# A Nanobody on the J Domain of HscB: A Study in Molecular Recognition

The surface covered here is a mostly helical face of the J domain of HscB, a co-chaperone protein from *Pseudomonas aeruginosa*. It mixes greasy patches with charged, largely acidic side chains, and includes the His-Pro-Asp motif by which J domains stimulate their Hsp70 partners. The binder is a nanobody. Structures and binding outcomes alike were computed by a prediction model, not measured. Residues are counted sequentially along each chain.

Target, HscB J domain: CHFAQFDLQPAFLVDLDELGQRYRELVRSVHPDRFADAPEREQRLALERAAQLNEAYQTLKSAPRRALYLLTL

Starting nanobody: DVQLQESGGGLVQAGGSLRLSCAASGSISSISIVGWWRQAPGKEREFVARILRGRPPLLADSVKGRFTISIDSAENTLALQMNRLKPEDTAVYYCFALDDLFYWGQGTQVTVSS

Here is the predicted structure of the unmutated complex.
């Protein structure tokens, strides 16, 4: 669930500043440069995680997309 | 905000070459990670290559030895030189940038005919 990725409960109303702050913290924690010396697979997985967080963030920051997403839950 | 614009895609016969470019709205050499992903129809996105600032490039095993990734600081572009292309390289290729936020372009189609 996209909300769970940011430790949020599903809701129509979202504090966008808080969402953005949580997104930045999460992306920083899995940023591939923190794994620069790791095996190629771990570096690739970190990049995939960052991309997944971005997709969830883009969905939840848009009120129309967030509302449509809530209907699928 | 970083805006990314891919170009250079097209139709090419197997064994041929293409060079993709990605223009960035900000200084591309100052971005921590820039790179390329691709997505073939009906498949999940596949990592292709990336440049981590201050480190050697990393390429996927499937393209190692055939593709080269580089930054042209003077043109402020990220390039992907694709040689010895195969039909399985057919995909939409996306440029991406990761600094504090993740950015990526709209993609450019590469089609390799047999």

In the starting model, the binder's Ile33 (CDR1) and Leu98 (CDR3) lay on the target's Pro32, while Phe47 and Phe96 met Leu47. Leu101 covered Tyr23 and Arg24, and Phe102 sat against Ala50, Ala51 and Asn54. In CDR2, Arg50 hydrogen-bonded to Gln43 and Arg55 formed a salt bridge with Asp37. Each variant below was compared with the parent, the best design so far.

## L59S and F96S

Here L59S (CDR2) and F96S (CDR3) are examined together. Binding to the target was predicted to be essentially unaffected by them, and the parent was kept. Leu59 had no steady contact to lose. Phe96 had packed on the target's Leu47, and Ser96 did not. Arg50 gained packing on Leu47, which may have offset that loss, although Arg45 gave up its salt bridge with Glu55.

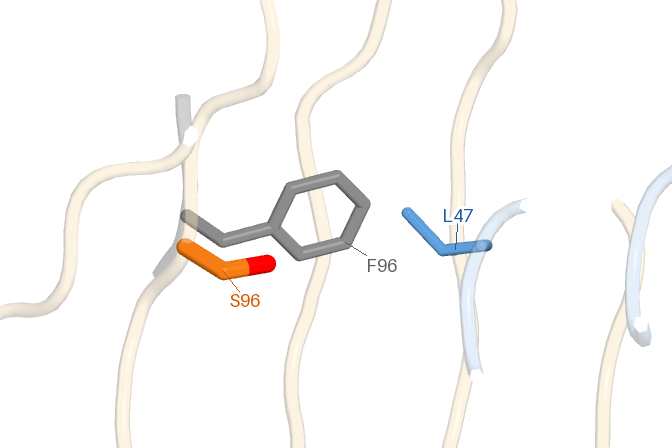
Close-up of F96S beside the target's Leu47, with the old side chain in gray, the new one in orange and the target in blue. Each close-up shows one of several predicted models, with close polar atoms joined by dashes; the discussion ignores those that don't recur across predictions.

## R50Y and F102M

The predicted affinity conferred by R50Y (CDR2) and F102M (CDR3) exceeded that of the parent, and both edits were carried forward. Tyr50 kept the hydrogen bond to the target's Gln43 and added packing on Leu47, plausibly because its aromatic ring suits a greasy neighbor. Met102 still covered Ala50, Ala51 and Asn54, and its backbone now hydrogen-bonded to Asn54. The pair was not separated.

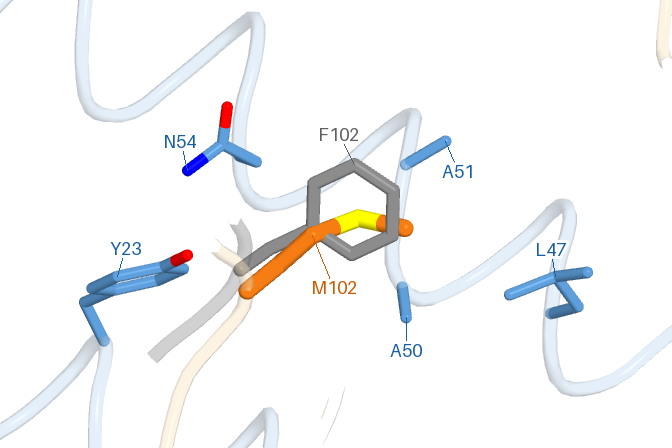
Close-up of F102M with the target's Tyr23, Leu47, Ala50, Ala51 and Asn54.

## S32F, R55W and D99H

For S32F (CDR1), R55W (CDR2) and D99H (CDR3), binding to the target was predicted to be far lower, so the parent stood. The model reached no dependable arrangement, and the new contacts cannot be read. In the parent, only Arg55 of the three had steady contacts: a salt bridge with Asp37, and packing and a hydrogen bond at Ala36. Tryptophan's lack of charge may have contributed.

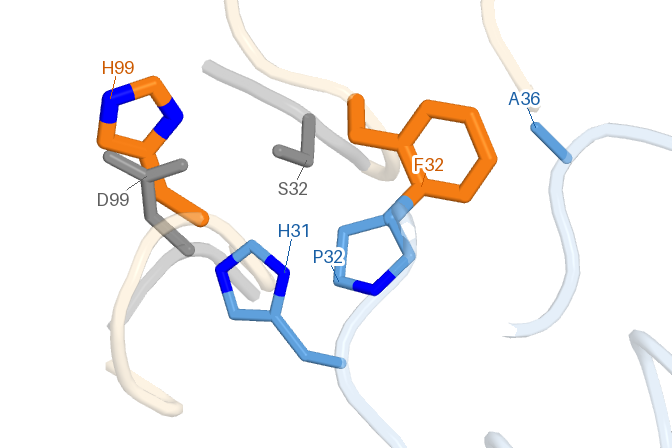
Close-up of S32F and D99H near the target's His31, Pro32 and Ala36.

## S32D and L101A

Binding-wise, the variant with S32D (CDR1) and L101A (CDR3) was predicted to be improved, and it became the parent. Asp32 made only a glancing contact with the target's Pro32. Ala101 kept its packing on Tyr23 but gave up Arg24. Ile33 gained Leu47, while Met102 and Trp104 lost hydrogen bonds to Asn54. These contacts do not clearly explain the gain.

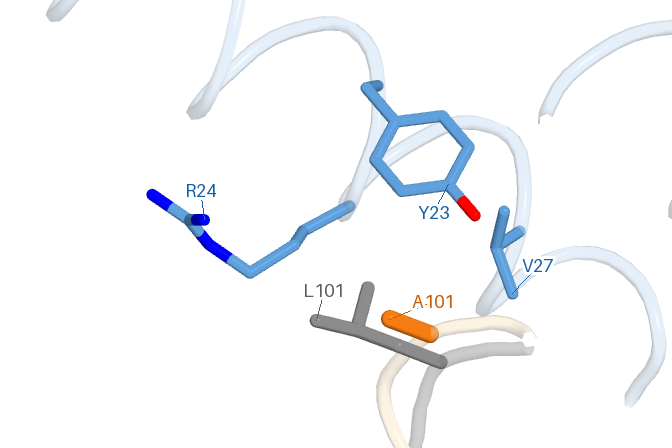
Close-up of L101A with the target's Tyr23, Arg24 and Val27.

## D32Y and R55S

Binding to the target after D32Y (CDR1) and R55S (CDR2) was, tentatively, predicted to be reduced; the parent remained. Tyr32 packed on the target's His31, a contact Asp32 had lacked. Ser55, however, only brushed Ala36, and the salt bridge with Asp37 was gone. A short, uncharged side chain cannot replace that pairing, which may account for part of the loss.

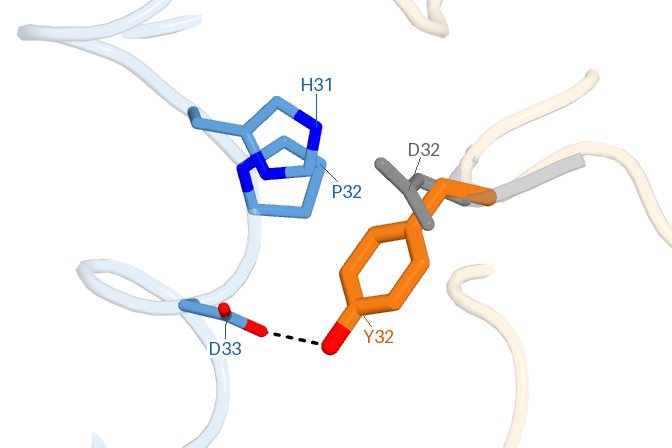
Close-up of D32Y with the target's His31, Pro32 and Asp33.

## R55V and A101M

Here R55V (CDR2) and A101M (CDR3) are examined. Binding to the target was predicted to be strongly diminished by them, and the parent was retained. Met101 touched more than Ala101 had, packing on the target's Tyr57 as well as Tyr23. Val55 still packed on Ala36 but, being uncharged, lost the salt bridge with Asp37. That loss may have outweighed the added contact, though the edits came together.

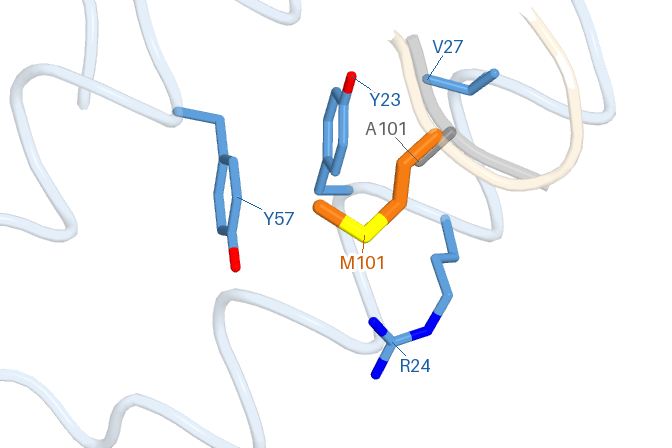
Close-up of A101M with the target's Tyr23, Arg24, Val27 and Tyr57.

## I33T and R55V

The predicted affinity conferred by I33T (CDR1) and R55V (CDR2) trailed that of the parent, which was kept. Ile33 had packed on the target's Phe35 and Leu47; Thr33 made only light contact with His31, Pro32 and Leu47. Val55 again lacked the link to Asp37. Threonine's greater polarity may suit this greasy spot poorly, but the two losses cannot be weighed separately.

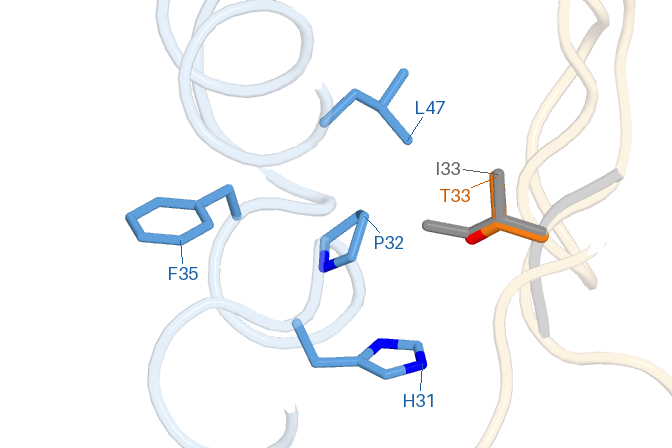
Close-up of I33T with the target's His31, Pro32, Phe35 and Leu47.

## I33V and L58I

For I33V (CDR1) and L58I (CDR2), binding to the target was predicted to be higher, and both edits were carried forward. Val33 packed on the target's Pro32 rather than on Phe35 and Leu47, and Ile58 kept Leu58's place against Glu40. Nearby, Phe47 gained Leu47 and Glu48 as Trp37 let them go. Contacts were traded more than added, so the cause remains unclear.

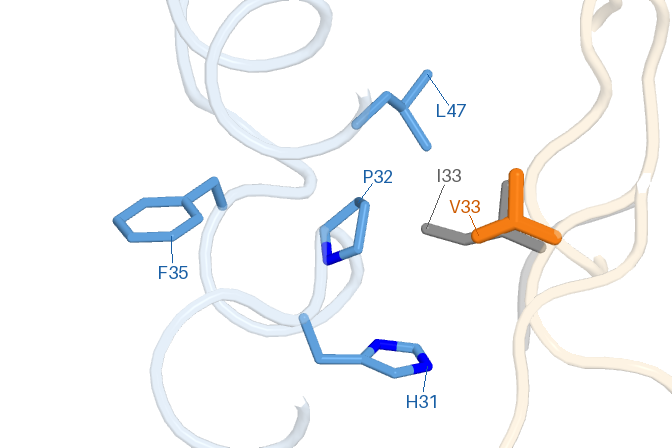
Close-up of I33V with the target's His31, Pro32, Phe35 and Leu47.

## Y50M and D100E

Binding-wise, the variant with Y50M (CDR2) and D100E (CDR3) was predicted to be impaired, and the parent stayed. Met50 still packed on the target's Gln43, Arg44 and Leu47 but lost the hydrogen bond to Gln43, which its nonpolar side chain is poorly suited to make. That may be part of the cost. Glu100 touched Arg24 and Val27 as lightly as Asp100 had, while Arg45 lost its salt bridge with Glu48.

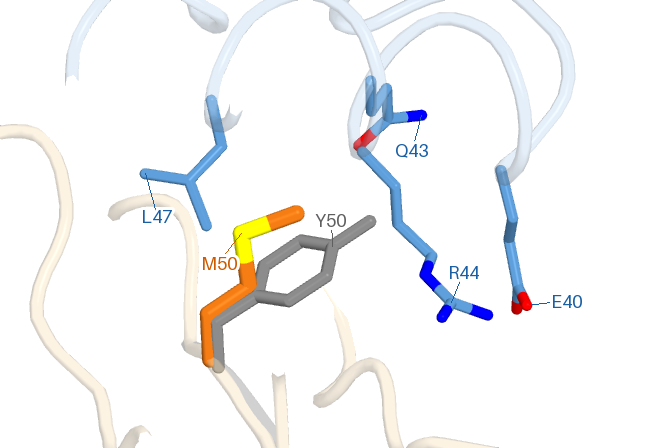
Close-up of Y50M with the target's Glu40, Gln43, Arg44 and Leu47.

## I58N, F96L and L98I

Binding to the target after I58N (CDR2), F96L and L98I (both CDR3) was, tentatively, predicted to be greatly reduced, leaving the parent in place. It had packed Ile58 on the target's Glu40, Phe96 on Leu47, and Leu98 on His31, Pro32 and Ala50. The variant's pose was too uncertain to show what replaced these contacts. Asparagine's polarity may have weakened the packing at position 58, but no single edit can be blamed.

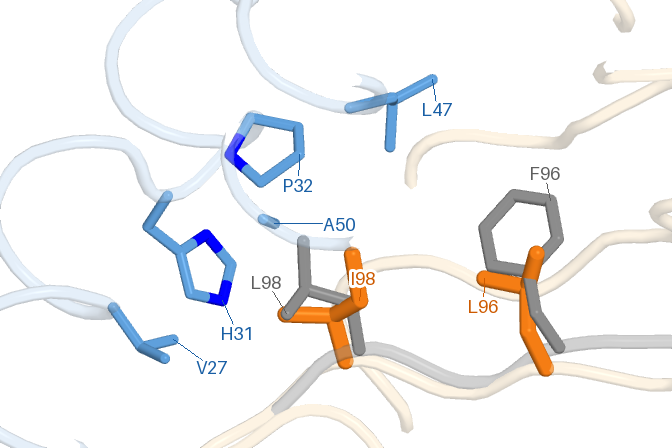
Close-up of L98I and F96L with the target's Val27, His31, Pro32, Leu47 and Ala50.

## V33R and F96I

Here V33R (CDR1) and F96I (CDR3) are examined. Binding to the target was predicted to be diminished by them, and the parent was kept. Arg33 formed a salt bridge with the target's Asp33 and packed on His31, but Val33's packing on Pro32 disappeared. Ile96 no longer held Leu47, and Asp32 lost its contacts with His31. The new charge pairing apparently did not repay the lost contacts.

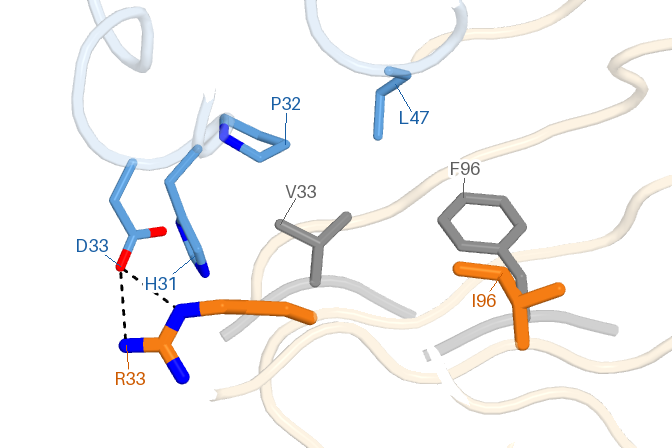
Close-up of V33R and F96I with the target's His31, Pro32, Asp33 and Leu47.

## V33F, L52M and L98N

The predicted affinity conferred by V33F (CDR1), L52M (CDR2) and L98N (CDR3) trailed that of the parent by a wide margin, so the parent was retained. Before the edits, Val33 packed on the target's Pro32, Leu52 on Ala36, and Leu98 on His31, Pro32 and Ala50. No trustworthy pose emerged afterward. The contacts therefore cannot explain the loss or divide it among the three edits.

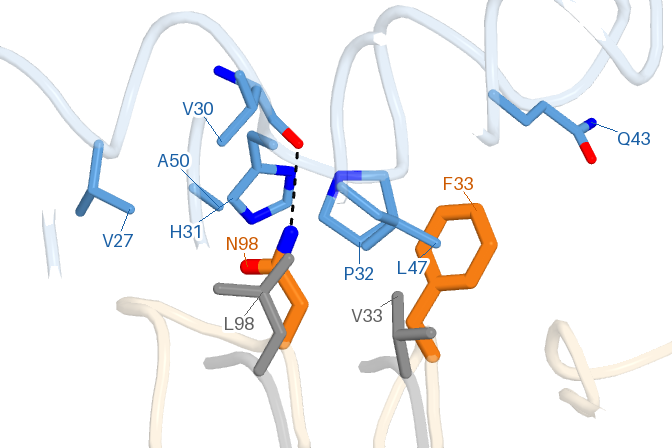
Close-up of L98N and V33F with the target's Val27, Val30, His31, Pro32, Gln43, Leu47 and Ala50.

## Y50K and F96W

For Y50K (CDR2) and F96W (CDR3), binding to the target was predicted to be far lower, and the parent stood. Tyr50 had hydrogen-bonded to the target's Gln43 and packed on Gln43, Arg44 and Leu47, with Phe96 also on Leu47. The variant's geometry was unreliable. Lysine would bring positive charge near Arg44 and remove an aromatic ring, a possible but unproven reason.

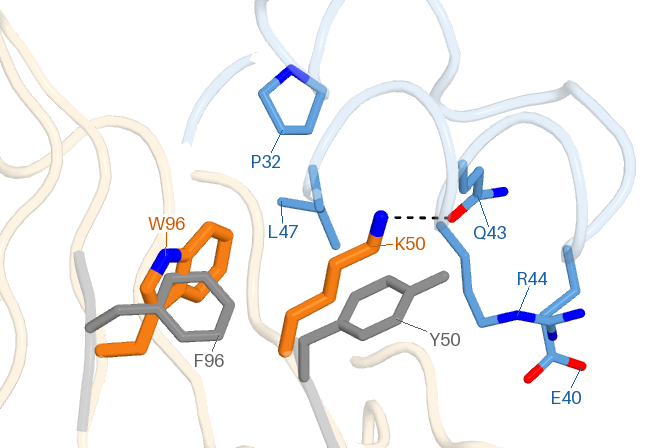
Close-up of Y50K and F96W with the target's Pro32, Glu40, Gln43, Arg44 and Leu47.

## Y50D and M102T

Binding-wise, the variant with Y50D (CDR2) and M102T (CDR3) was predicted to be severely impaired, and the parent remained. Met102 had packed on the target's Ala50, Ala51 and Asn54, with backbone hydrogen bonds to Tyr23 and Asn54; Tyr50 had served Gln43, Arg44 and Leu47. The new contacts could not be resolved. Both edits put a smaller, more polar side chain against partly greasy surface, which may have hurt.

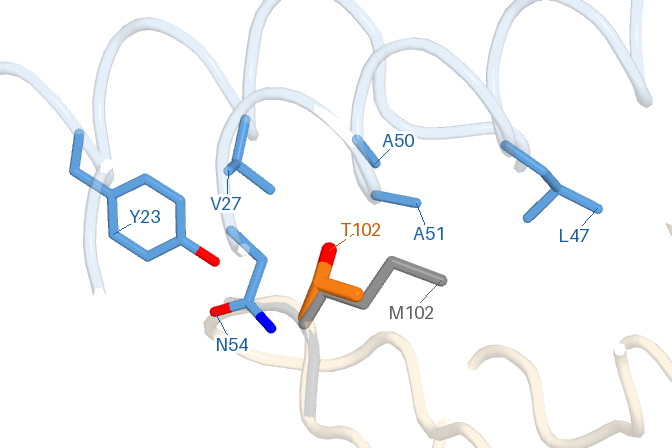
Close-up of M102T, with the variant laid onto the earlier design's pose, near the target's Tyr23, Val27, Leu47, Ala50, Ala51 and Asn54.

## D32H and Y50Q

Binding to the target after D32H (CDR1) and Y50Q (CDR2) was, tentatively, predicted to be greatly reduced; the parent was kept. His32 packed on the target's His31 and Asp33 and hydrogen-bonded to Asp33, where Asp32 had placed like charge. Gln50, by contrast, barely reached Gln43 and Leu47 and lost Tyr50's hydrogen bond. Losing the aromatic side chain at position 50 may have outweighed the gain at position 32.

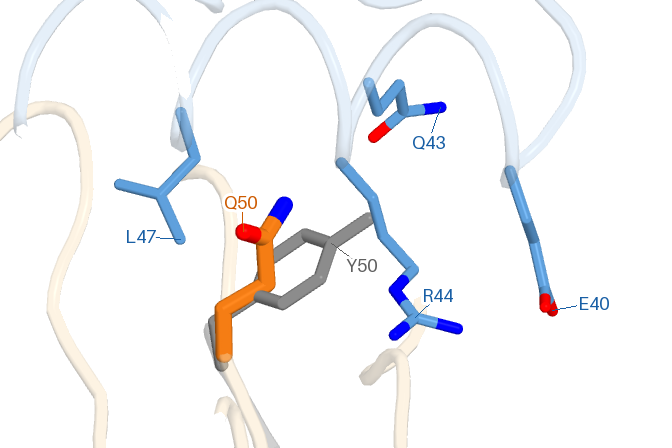
Close-up of Y50Q with the target's Glu40, Gln43, Arg44 and Leu47.

## R55Q and D99E

Here R55Q (CDR2) and D99E (CDR3) are examined. Binding to the target was predicted to be diminished by them, and the parent stayed. Gln55 only grazed the target's Ala36 and Gln43; being neutral, it could not keep the salt bridge with Asp37, a likely contributor. Glu99 preserved the backbone hydrogen bond to His31. Elsewhere, Arg45 lost its salt bridge with Glu48.

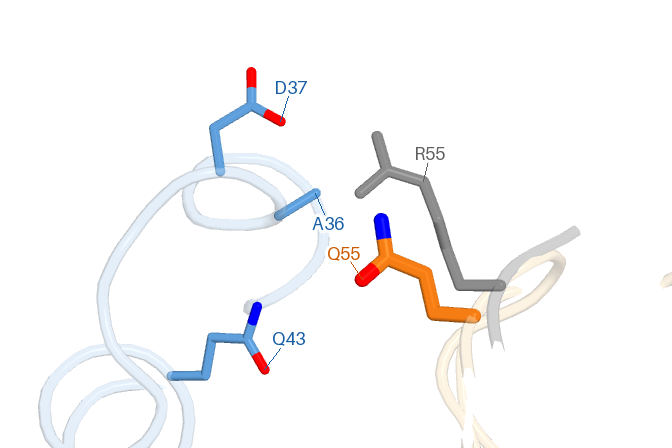
Close-up of R55Q with the target's Ala36, Asp37 and Gln43.

## D32S, L52Y and L98S

The predicted affinity conferred by D32S (CDR1), L52Y (CDR2) and L98S (CDR3) exceeded that of the parent, and all three edits were carried forward. Tyr52 packed on the target's Pro32, Phe35, Ala36 and Gln43, where Leu52 had reached only Ala36. Ser32 packed on Pro32 and hydrogen-bonded to Asp33, and Arg53 gained a salt bridge with Asp33. Ser98 kept only a faint touch on Pro32. The larger aromatic side chain at position 52 may have helped, but the edits were not separated.

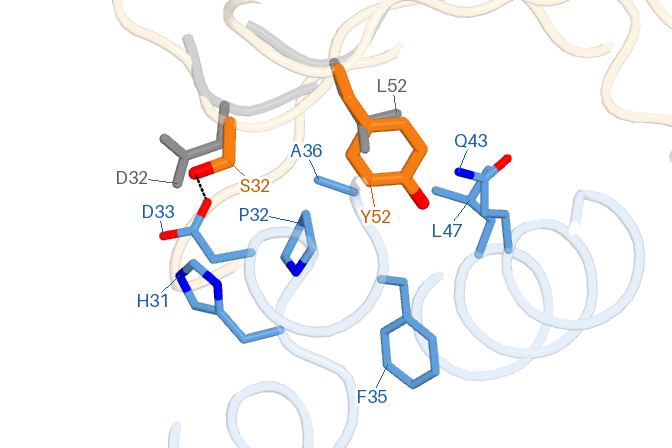
Close-up of L52Y and D32S with the target's His31, Pro32, Asp33, Phe35, Ala36, Gln43 and Leu47.

## The Final Design

This last variant was the best overall, with predicted binding far better than that of the starting design. It differs from the start by I33V, R50Y, L52Y, L58I, L98S, L101A and F102M; position 32 returned to its original serine.

Final nanobody: DVQLQESGGGLVQAGGSLRLSCAASGSISSISVVGWWRQAPGKEREFVAYIYRGRPPILADSVKGRFTISIDSAENTLALQMNRLKPEDTAVYYCFASDDAMYWGQGTQVTVSS

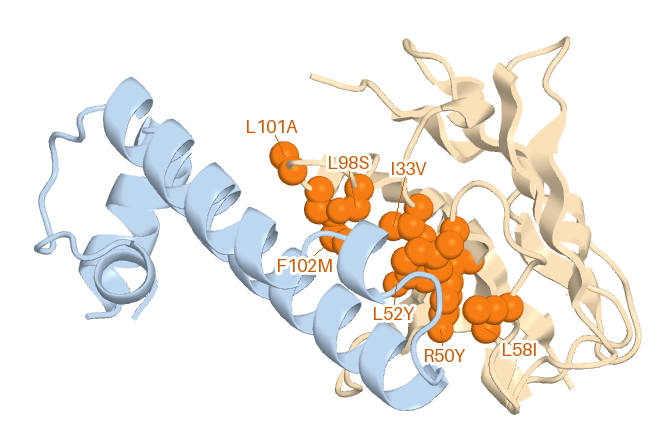
The whole final complex, with the target in pale blue, the binder in pale orange and the side chains that differ from the start as orange spheres.

## What This Target Wants from a Binder

The predictions favor tyrosine at binder position 50, where it both packs and hydrogen-bonds around the target's Gln43, Arg44 and Leu47. Methionine, lysine, aspartate and glutamine all fared worse there, though always alongside another edit. Tyrosine at 52 is also favored, for its reach across Pro32, Phe35 and Ala36.

They favor keeping arginine at 55, opposite Asp37: every uncharged replacement accompanied a loss, again never alone. Arg45 and Arg53 likewise face acidic target residues in the final model, but neither was edited.

At 33, a compact nonpolar valine is preferred; threonine, arginine and phenylalanine came with losses. Alanine at 101 and methionine at 102 are favored near Tyr23 and the Ala50–Ala51 patch. Isoleucine at 58 suits the spot beside Glu40, while asparagine appeared only in a failed combination.

Other positions are less settled. Phe96 packs on Leu47, yet its loss to serine was tolerated once, while leucine, isoleucine and tryptophan appeared in weaker variants. Serine at 32 and 98 belongs to the best design, but its separate value is unknown. The predictions advise against giving up the charge at 55 or the tyrosine at 50 for a new contact elsewhere.